An arginine on a surface helix was the most distinctive residue of this site on molybdenum cofactor guanylyltransferase from Sphingomonadales. Around it lay a second arginine, a nonpolar patch, and loops bearing glycines and an aspartate.

Target sequence: MTGPSPRILGAILAGGQSSRFGADKALALLGGKTLLDHVAASLAPQVDALAVVGRAYADINSIADVPRPGLGPLGALAGALRYAVEGGFGAVLSVPCDAPVLPGDLRRILSGDGAAYLRDLPVIGWWPAMLARPLARWLDDDNPRSVRRWADTVGARAIAVDRLPPNINTPADLAALGG

Starting minibinder, 71 residues: NNLKVILEVIIERLGKDKLEVIIRLTKIQGGEVEEHTFTMEIDENDPEDLETGRQIIAMFKRMALSELEKA

A model of the two together, with the target as the first chain:
Amino acid sequence: MTGPSPRILGAILAGGQSSRFGADKALALLGGKTLLDHVAASLAPQVDALAVVGRAYADINSIADVPRPGLGPLGALAGALRYAVEGGFGAVLSVPCDAPVLPGDLRRILSGDGAAYLRDLPVIGWWPAMLARPLARWLDDDNPRSVRRWADTVGARAIAVDRLPPNINTPADLAALGG
Amino acid sequence: NNLKVILEVIIERLGKDKLEVIIRLTKIQGGEVEEHTFTMEIDENDPEDLETGRQIIAMFKRMALSELEKA
Repeated sequence: MTGPSPRILGAILAGGQSSRFGADKALALLGGKTLLDHVAASLAPQVDALAVVGRAYADINSIADVPRPGLGPLGALAGALRYAVEGGFGAVLSVPCDAPVLPGDLRRILSGDGAAYLRDLPVIGWWPAMLARPLARWLDDDNPRSVRRWADTVGARAIAVDRLPPNINTPADLAALGG
Repeated sequence: NNLKVILEVIIERLGKDKLEVIIRLTKIQGGEVEEHTFTMEIDENDPEDLETGRQIIAMFKRMALSELEKA
């Protein structure tokens, strides 16, 4: 590799609602901070800029889903990728808003010349910015809105890890983490 | 444990001002085959389509070379 390392946009995919939680899951408190605060704190050291996709939150950059809300994680990723292209970022590192304890080495594990994602939690992934147009077309062509299915069409590597970050889906899950 | 990496780039005209780019990256190691396929239609009148196609071909080329460097 002969060029400088690309700038990386960290994107917290935060659109939608969790009906199982009974309220907005991303704003549930764990140790006095929202889940979104925890995710942001875990992701910020691993990226060059941080954004929340699908909502406004605090003073963090806010990005809209593309082409519109309601298309699941791929719509949020499409928004992040478009923002990355327009802002001169080389790649997006995506994470969900309901995984407050993220590994600190996601950039090291996932980064590379092509796309990569965690096999058992595909919303955590590394996506080169030039994939913005292919994803936008995937969504325009009424294809399945599965991250895994789209990722396969762009040659993404599925990376296995020993332990997945826990997701918070219910109040019981939150209590188990000490919240 | 013989490593083979095959990169195929196929560009096919679909009609007036329309191309299809098909990219297949195949990694063969120890009898196991891993294959990634990408397909995109390119509108030759859309400079962003042409640039995207160029960038994705370059991305797959870097992916292929990266596999050989790890070996």

Every structure, and every gain, loss or lack of change described here, was computed rather than measured.

The binder met the target with its third strand, its helix and the loop between them. Its acidic residues faced the target's Arg133 and Arg137, while nonpolar side chains covered the target's Met130, Pro134 and Val154. Throughout, residues numbered above 100 belong to the target, and all substitutions are in the binder.

## Asp46→Asn

The Asp46→Asn mutant was predicted to bind about as well as the start, which was retained. Aspartate in this loop formed a salt bridge with Arg133, whereas neutral asparagine only grazed it. The bridge may have been dispensable because the binder's Glu48 and Asp49 also paired with that arginine.

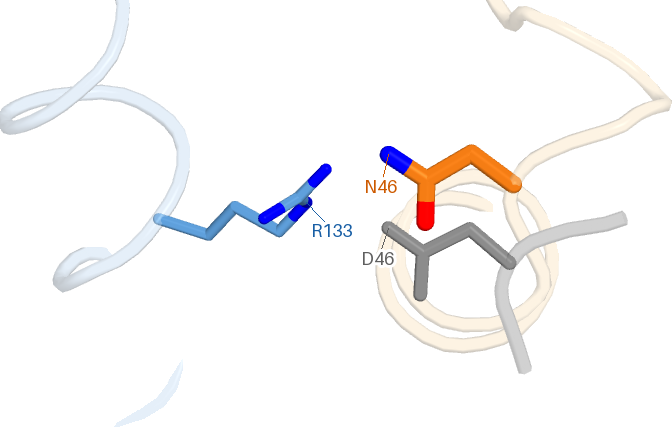
Asp46→Asn beside target Arg133, with the old side chain in gray, the new one in orange and the target in blue. Only one of the repeated predictions is pictured each time, with dashes for its possible hydrogen bonds; the text goes by what most predictions agree on, which may be fewer bonds.

## Thr37→Phe

Thr37→Phe left predicted binding essentially unchanged and was not kept. On the third strand, threonine brushed Asp152 and Thr153. The larger ring also approached Val154 and Gly155 but packed firmly against none of them.

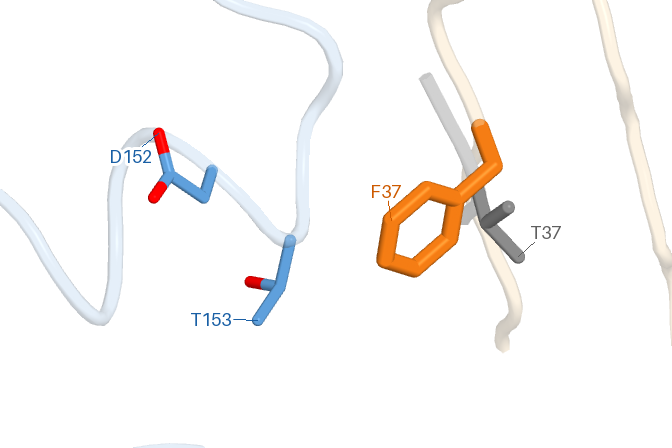
Thr37→Phe with target Asp152 and Thr153.

## His36→Gln

His36→Gln was predicted to bind more tightly and became the best design so far. Histidine at this strand position had rested on Gly155. Glutamine kept that contact, hydrogen-bonded to the glycine's backbone and reached Arg157, suggesting that its flexible amide suited the exposed backbone there.

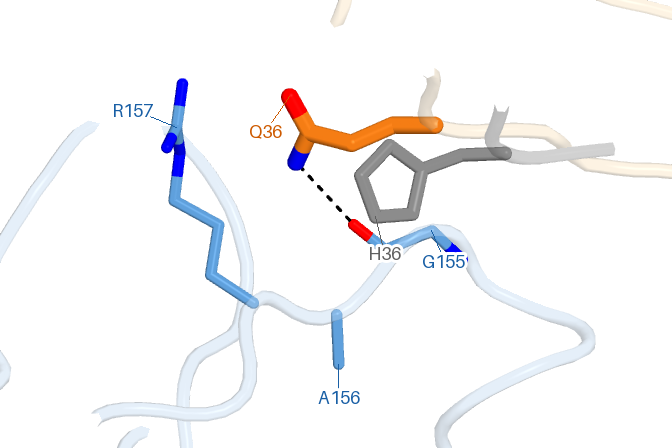
His36→Gln with target Gly155, Ala156 and Arg157.

## Ser66→Lys

Adding Ser66→Lys made no appreciable difference to predicted binding, so serine stayed. This helix residue had scarcely reached Asp113, whereas lysine formed a salt bridge with it. The cost of ordering and desolvating a long side chain may have offset the attraction.

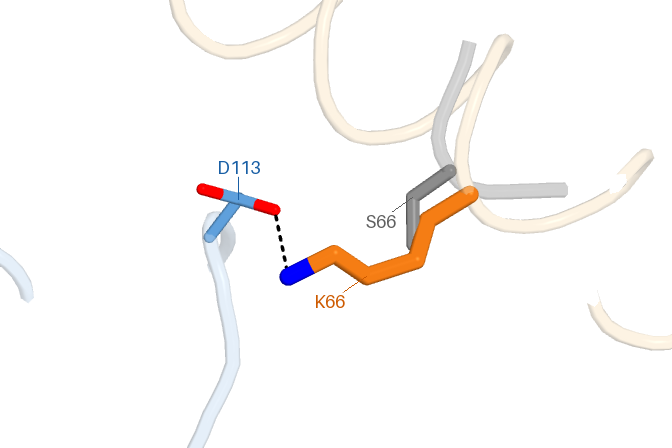
Ser66→Lys with target Asp113.

## Asp46→Glu

Asp46→Glu was predicted to bind much like the best design so far and was set aside. Glutamate preserved the charge yet lost the salt bridge to Arg133. As with asparagine, the result implied that this loop contact contributed little.

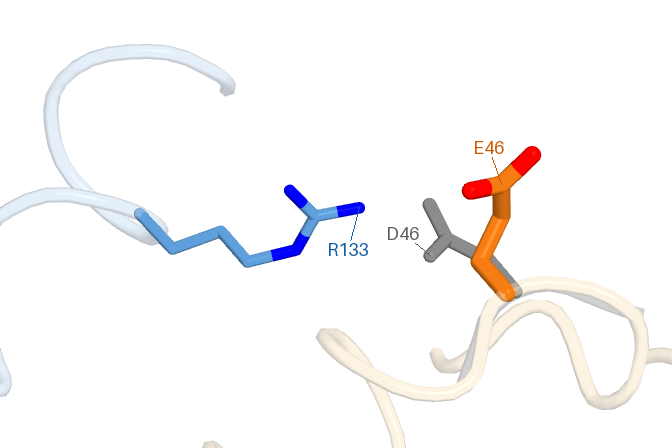
Asp46→Glu with target Arg133.

## Met59→Asn

Met59→Asn was predicted to destabilize the complex severely. From the helix, methionine had lain across Gly114, Pro128 and Met130. The mutant could not be placed reliably on the target, probably because a short, polar amide could not cover this largely nonpolar surface.

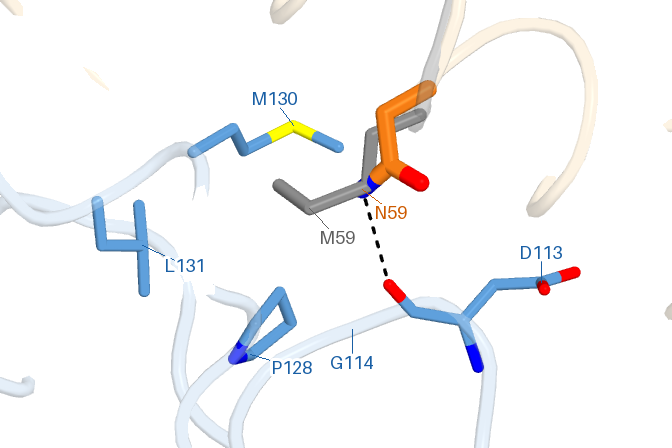
Met59→Asn with target Asp113, Gly114, Pro128, Met130 and Leu131.

## Gln55→Val

With Gln55→Val, the design was predicted to bind more weakly. Glutamine, one helical turn before Met59, had packed against Met130, and the mutant's binding geometry was uncertain. Valine is shorter and less favorable in helices, and either property could have mattered.

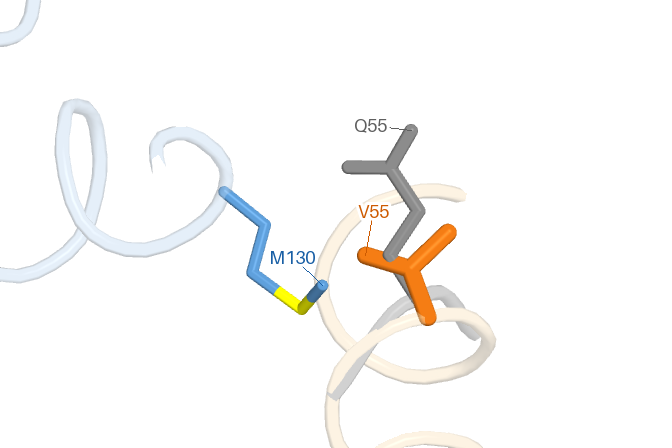
Gln55→Val with target Met130.

## Gln36→Phe

Gln36→Phe was predicted to bind better and was carried forward. The ring gave up the hydrogen bond to Gly155 and the contact with Arg157, lying instead along Thr153, Val154 and Gly155. Broader packing apparently outweighed the lost polar interaction.

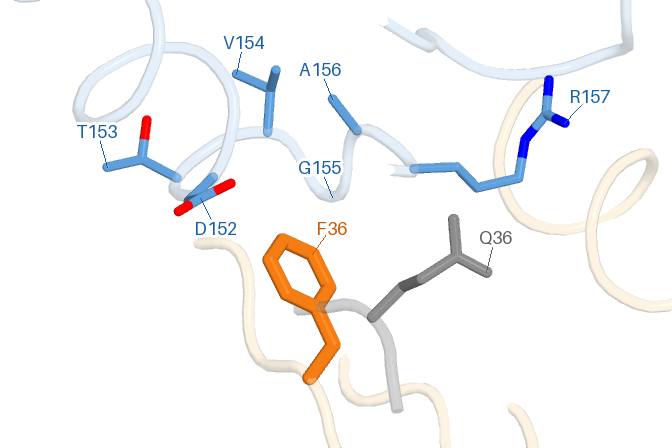
Gln36→Phe with target residues Asp152 through Arg157.

## Glu41→Lys

The Glu41→Lys mutant was predicted to bind worse than the Phe36 design and was dropped. Both strand residues hydrogen-bonded to Arg137 through their backbone, so that contact did not explain the difference. Positive charge near the arginine may have been unfavorable, although packing also shifted, with the binder's Phe36 exchanging Val154 for Arg157.

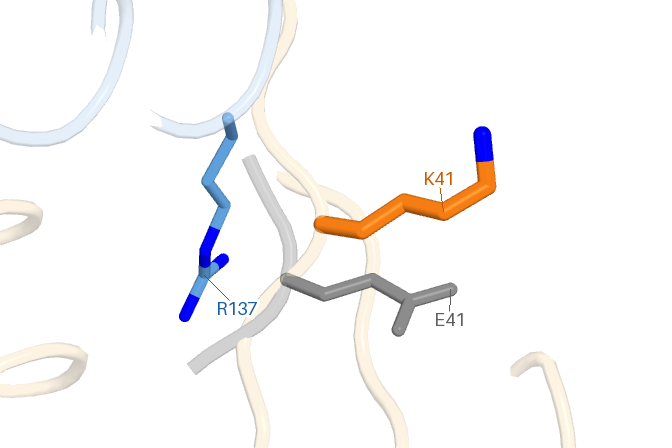
Glu41→Lys with target Arg137.

## Met63→His

Much weaker binding was predicted for Met63→His. This helix methionine had leaned on the target loop at Asp113 and Gly114, and no dependable arrangement emerged for the mutant. A rigid, polar ring presumably followed the loop less well than a flexible chain.

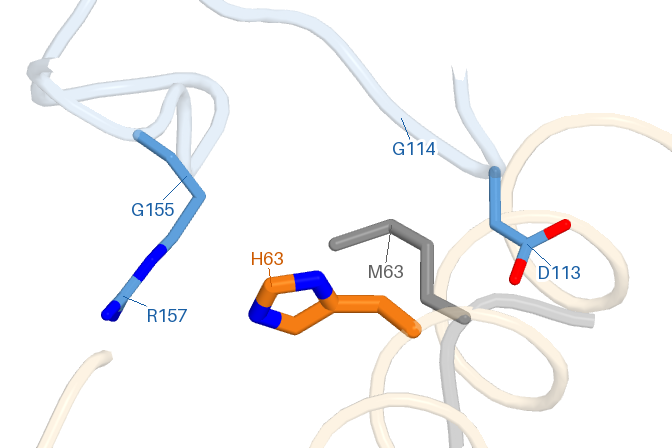
Met63→His with target Asp113, Gly114, Gly155 and Arg157.

## Phe36→Gln + Met40→Phe + Glu41→Lys

Together, Phe36→Gln + Met40→Phe + Glu41→Lys were predicted to stabilize the complex, and all three strand substitutions entered the best design so far. Gln36 traded the ring's broader packing for its earlier hydrogen bond to Gly155. Phe40 packed against Pro134 and Arg137, where methionine had only skimmed the arginine, and Lys41 kept the backbone bond to Arg137. Nearby, the binder's Thr37 gained a backbone-to-backbone hydrogen bond with Gly155, and its Phe38 reached Leu131.

Aromatic rings generally pack well on proline and arginine, but Met40→Phe was never examined alone. The gain therefore belonged to the combination, even though Gln36 and Lys41 had each fared worse than the residues they replaced here.

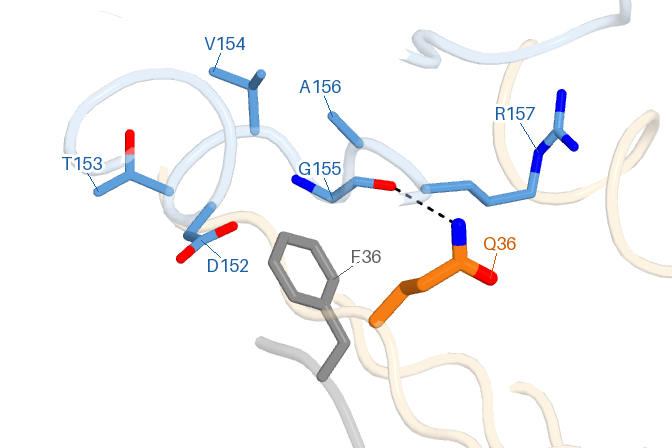
Phe36→Gln with target residues Asp152 through Arg157.

## Asp49→Asn

Asp49→Asn was predicted to bind far worse than the triple mutant. Near the start of the helix, aspartate had formed salt bridges with Arg133 and Arg137, and the mutant had no well-defined placement. Since asparagine is nearly the same size, loss of charge was the likely cause. The same exchange had been tolerated at position 46.

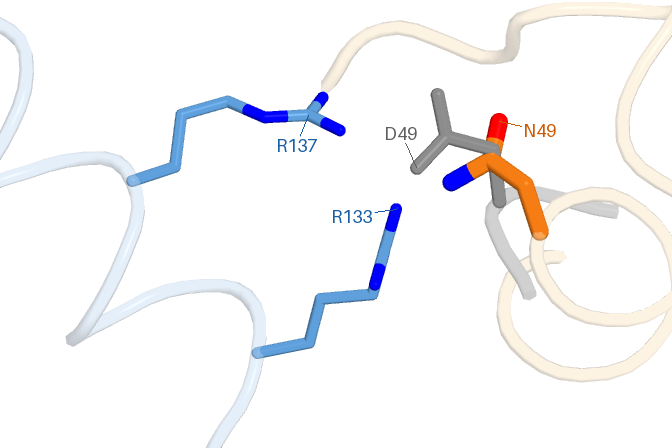
Asp49→Asn, laid onto the earlier design's pose, with target Arg133 and Arg137.

## Arg62→Phe

Arg62→Phe was predicted to destabilize the complex greatly. The helix arginine had both packed against Asp113 and paired with its charge. The mutant's position was unresolved, but a nonpolar ring would plausibly leave that carboxylate without a partner.

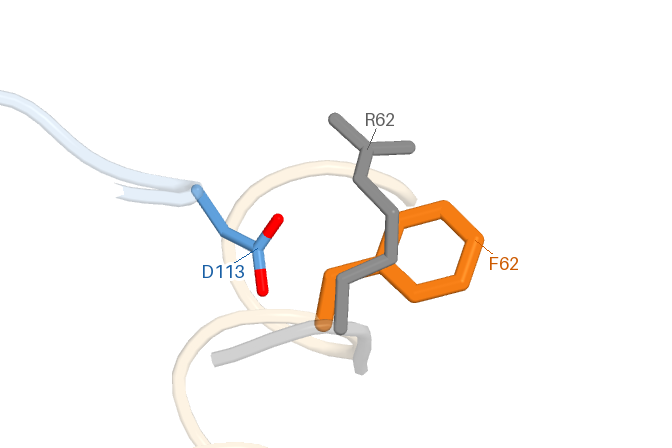
Arg62→Phe with target Asp113.

## Phe38→Glu

The Phe38→Glu mutant was predicted to bind much more weakly. Phenylalanine had projected from the strand onto Leu131, Pro134 and Val154. No trustworthy complex was obtained with glutamate, consistent with the cost of pressing a charge against a hydrophobic patch.

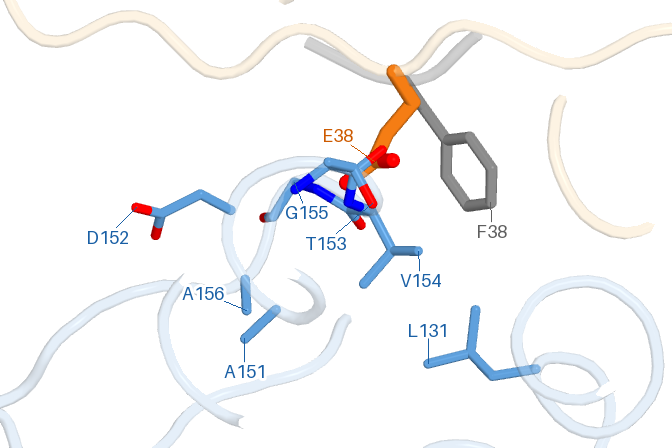
Phe38→Glu, laid onto the earlier design's pose, with target Leu131 and Ala151 through Ala156.

## Phe38→Gln

Phe38→Gln was also predicted to bind far worse, so phenylalanine remained. Glutamine touched Val154 but lost Leu131 and Pro134. Because this side chain is neutral, loss of the large nonpolar ring, more than charge, seemed to explain both mutants.

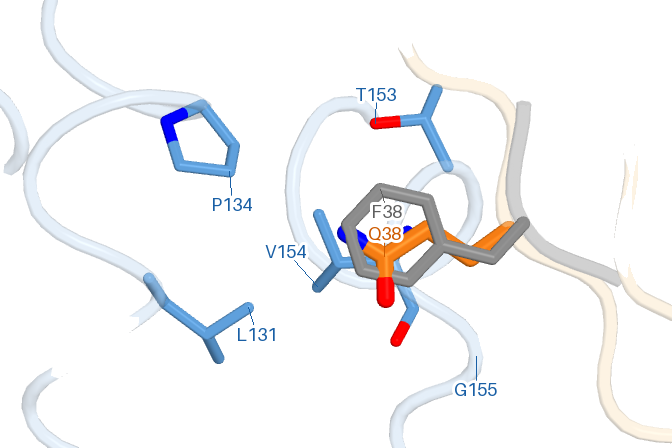
Phe38→Gln with target Leu131, Pro134, Thr153, Val154 and Gly155.

## Gly53→Ile

Tighter binding was predicted for Gly53→Ile, which became the best design so far. Neither residue made steady contact with the target. Elsewhere, the binder's Thr39 gained a backbone-to-backbone hydrogen bond with Thr153, while its Phe38 lost Leu131. The effect was presumably indirect, perhaps because replacing a flexible glycine steadied the helix.

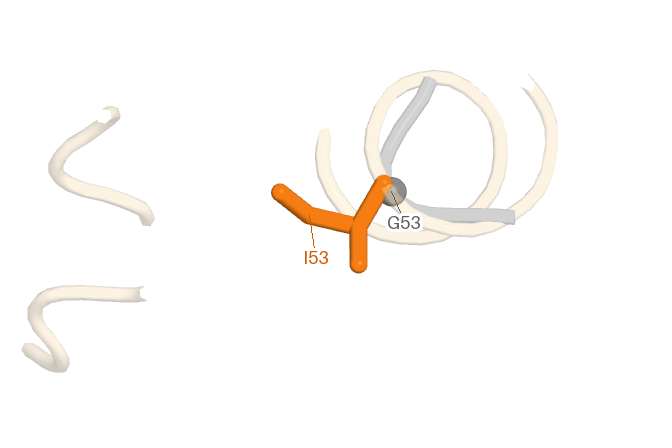
Gly53→Ile, with no target residue near enough to be drawn.

## Ser66→Lys with Ile53 present

In this background, Ser66→Lys was again predicted to leave binding about the same and was not adopted. Serine now hydrogen-bonded to Asp113, and lysine replaced that bond with packing and a salt bridge, apparently an even trade.

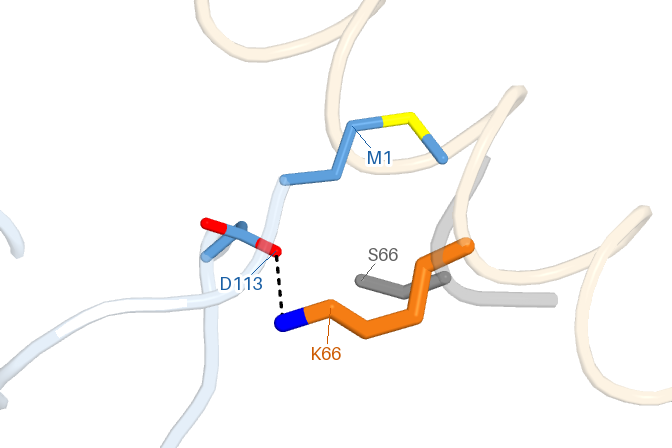
Ser66→Lys with target Met1 and Asp113.

## What the target favored

The best design overall carried His36→Gln + Met40→Phe + Glu41→Lys + Gly53→Ile. It was predicted to bind far more tightly than the start, through a confidently modelled interface.

Final sequence: NNLKVILEVIIERLGKDKLEVIIRLTKIQGGEVEEQTFTFKIDENDPEDLETIRQIIAMFKRMALSELEKA

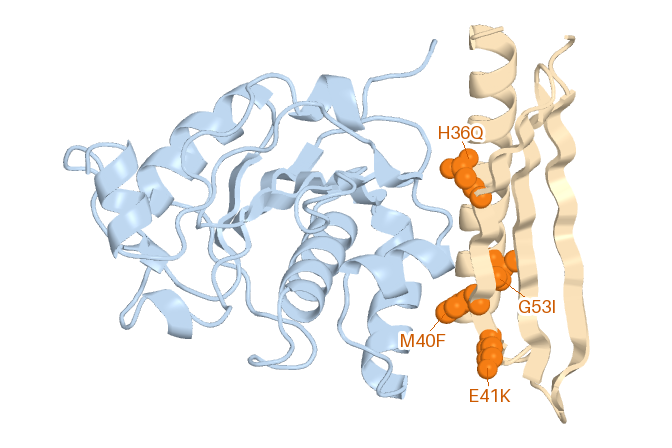
The final complex, with the target in pale blue, the binder in pale orange and side chains that differ from the start as orange spheres.

The predictions favored a nonpolar center flanked by complementary charges. On the binder, this meant an aromatic Phe38 against Pro134 and Val154, flexible Met59 and Met63 around Gly114, and a long Gln55 beside Met130. At the flanks, it meant an acidic Asp49 for Arg133 and Arg137 and a basic Arg62 for Asp113.

Glutamine or phenylalanine was preferred to histidine at binder position 36, and isoleucine to glycine at 53. Phe40 was favored in combination with Gln36 and Lys41, while positions 37, 46 and 66 tolerated the substitutions tried. The predictions argued against polar replacements at 38, 59 and 63, valine at 55, lysine at 41 on its own, and removal of the charge at 49 or 62.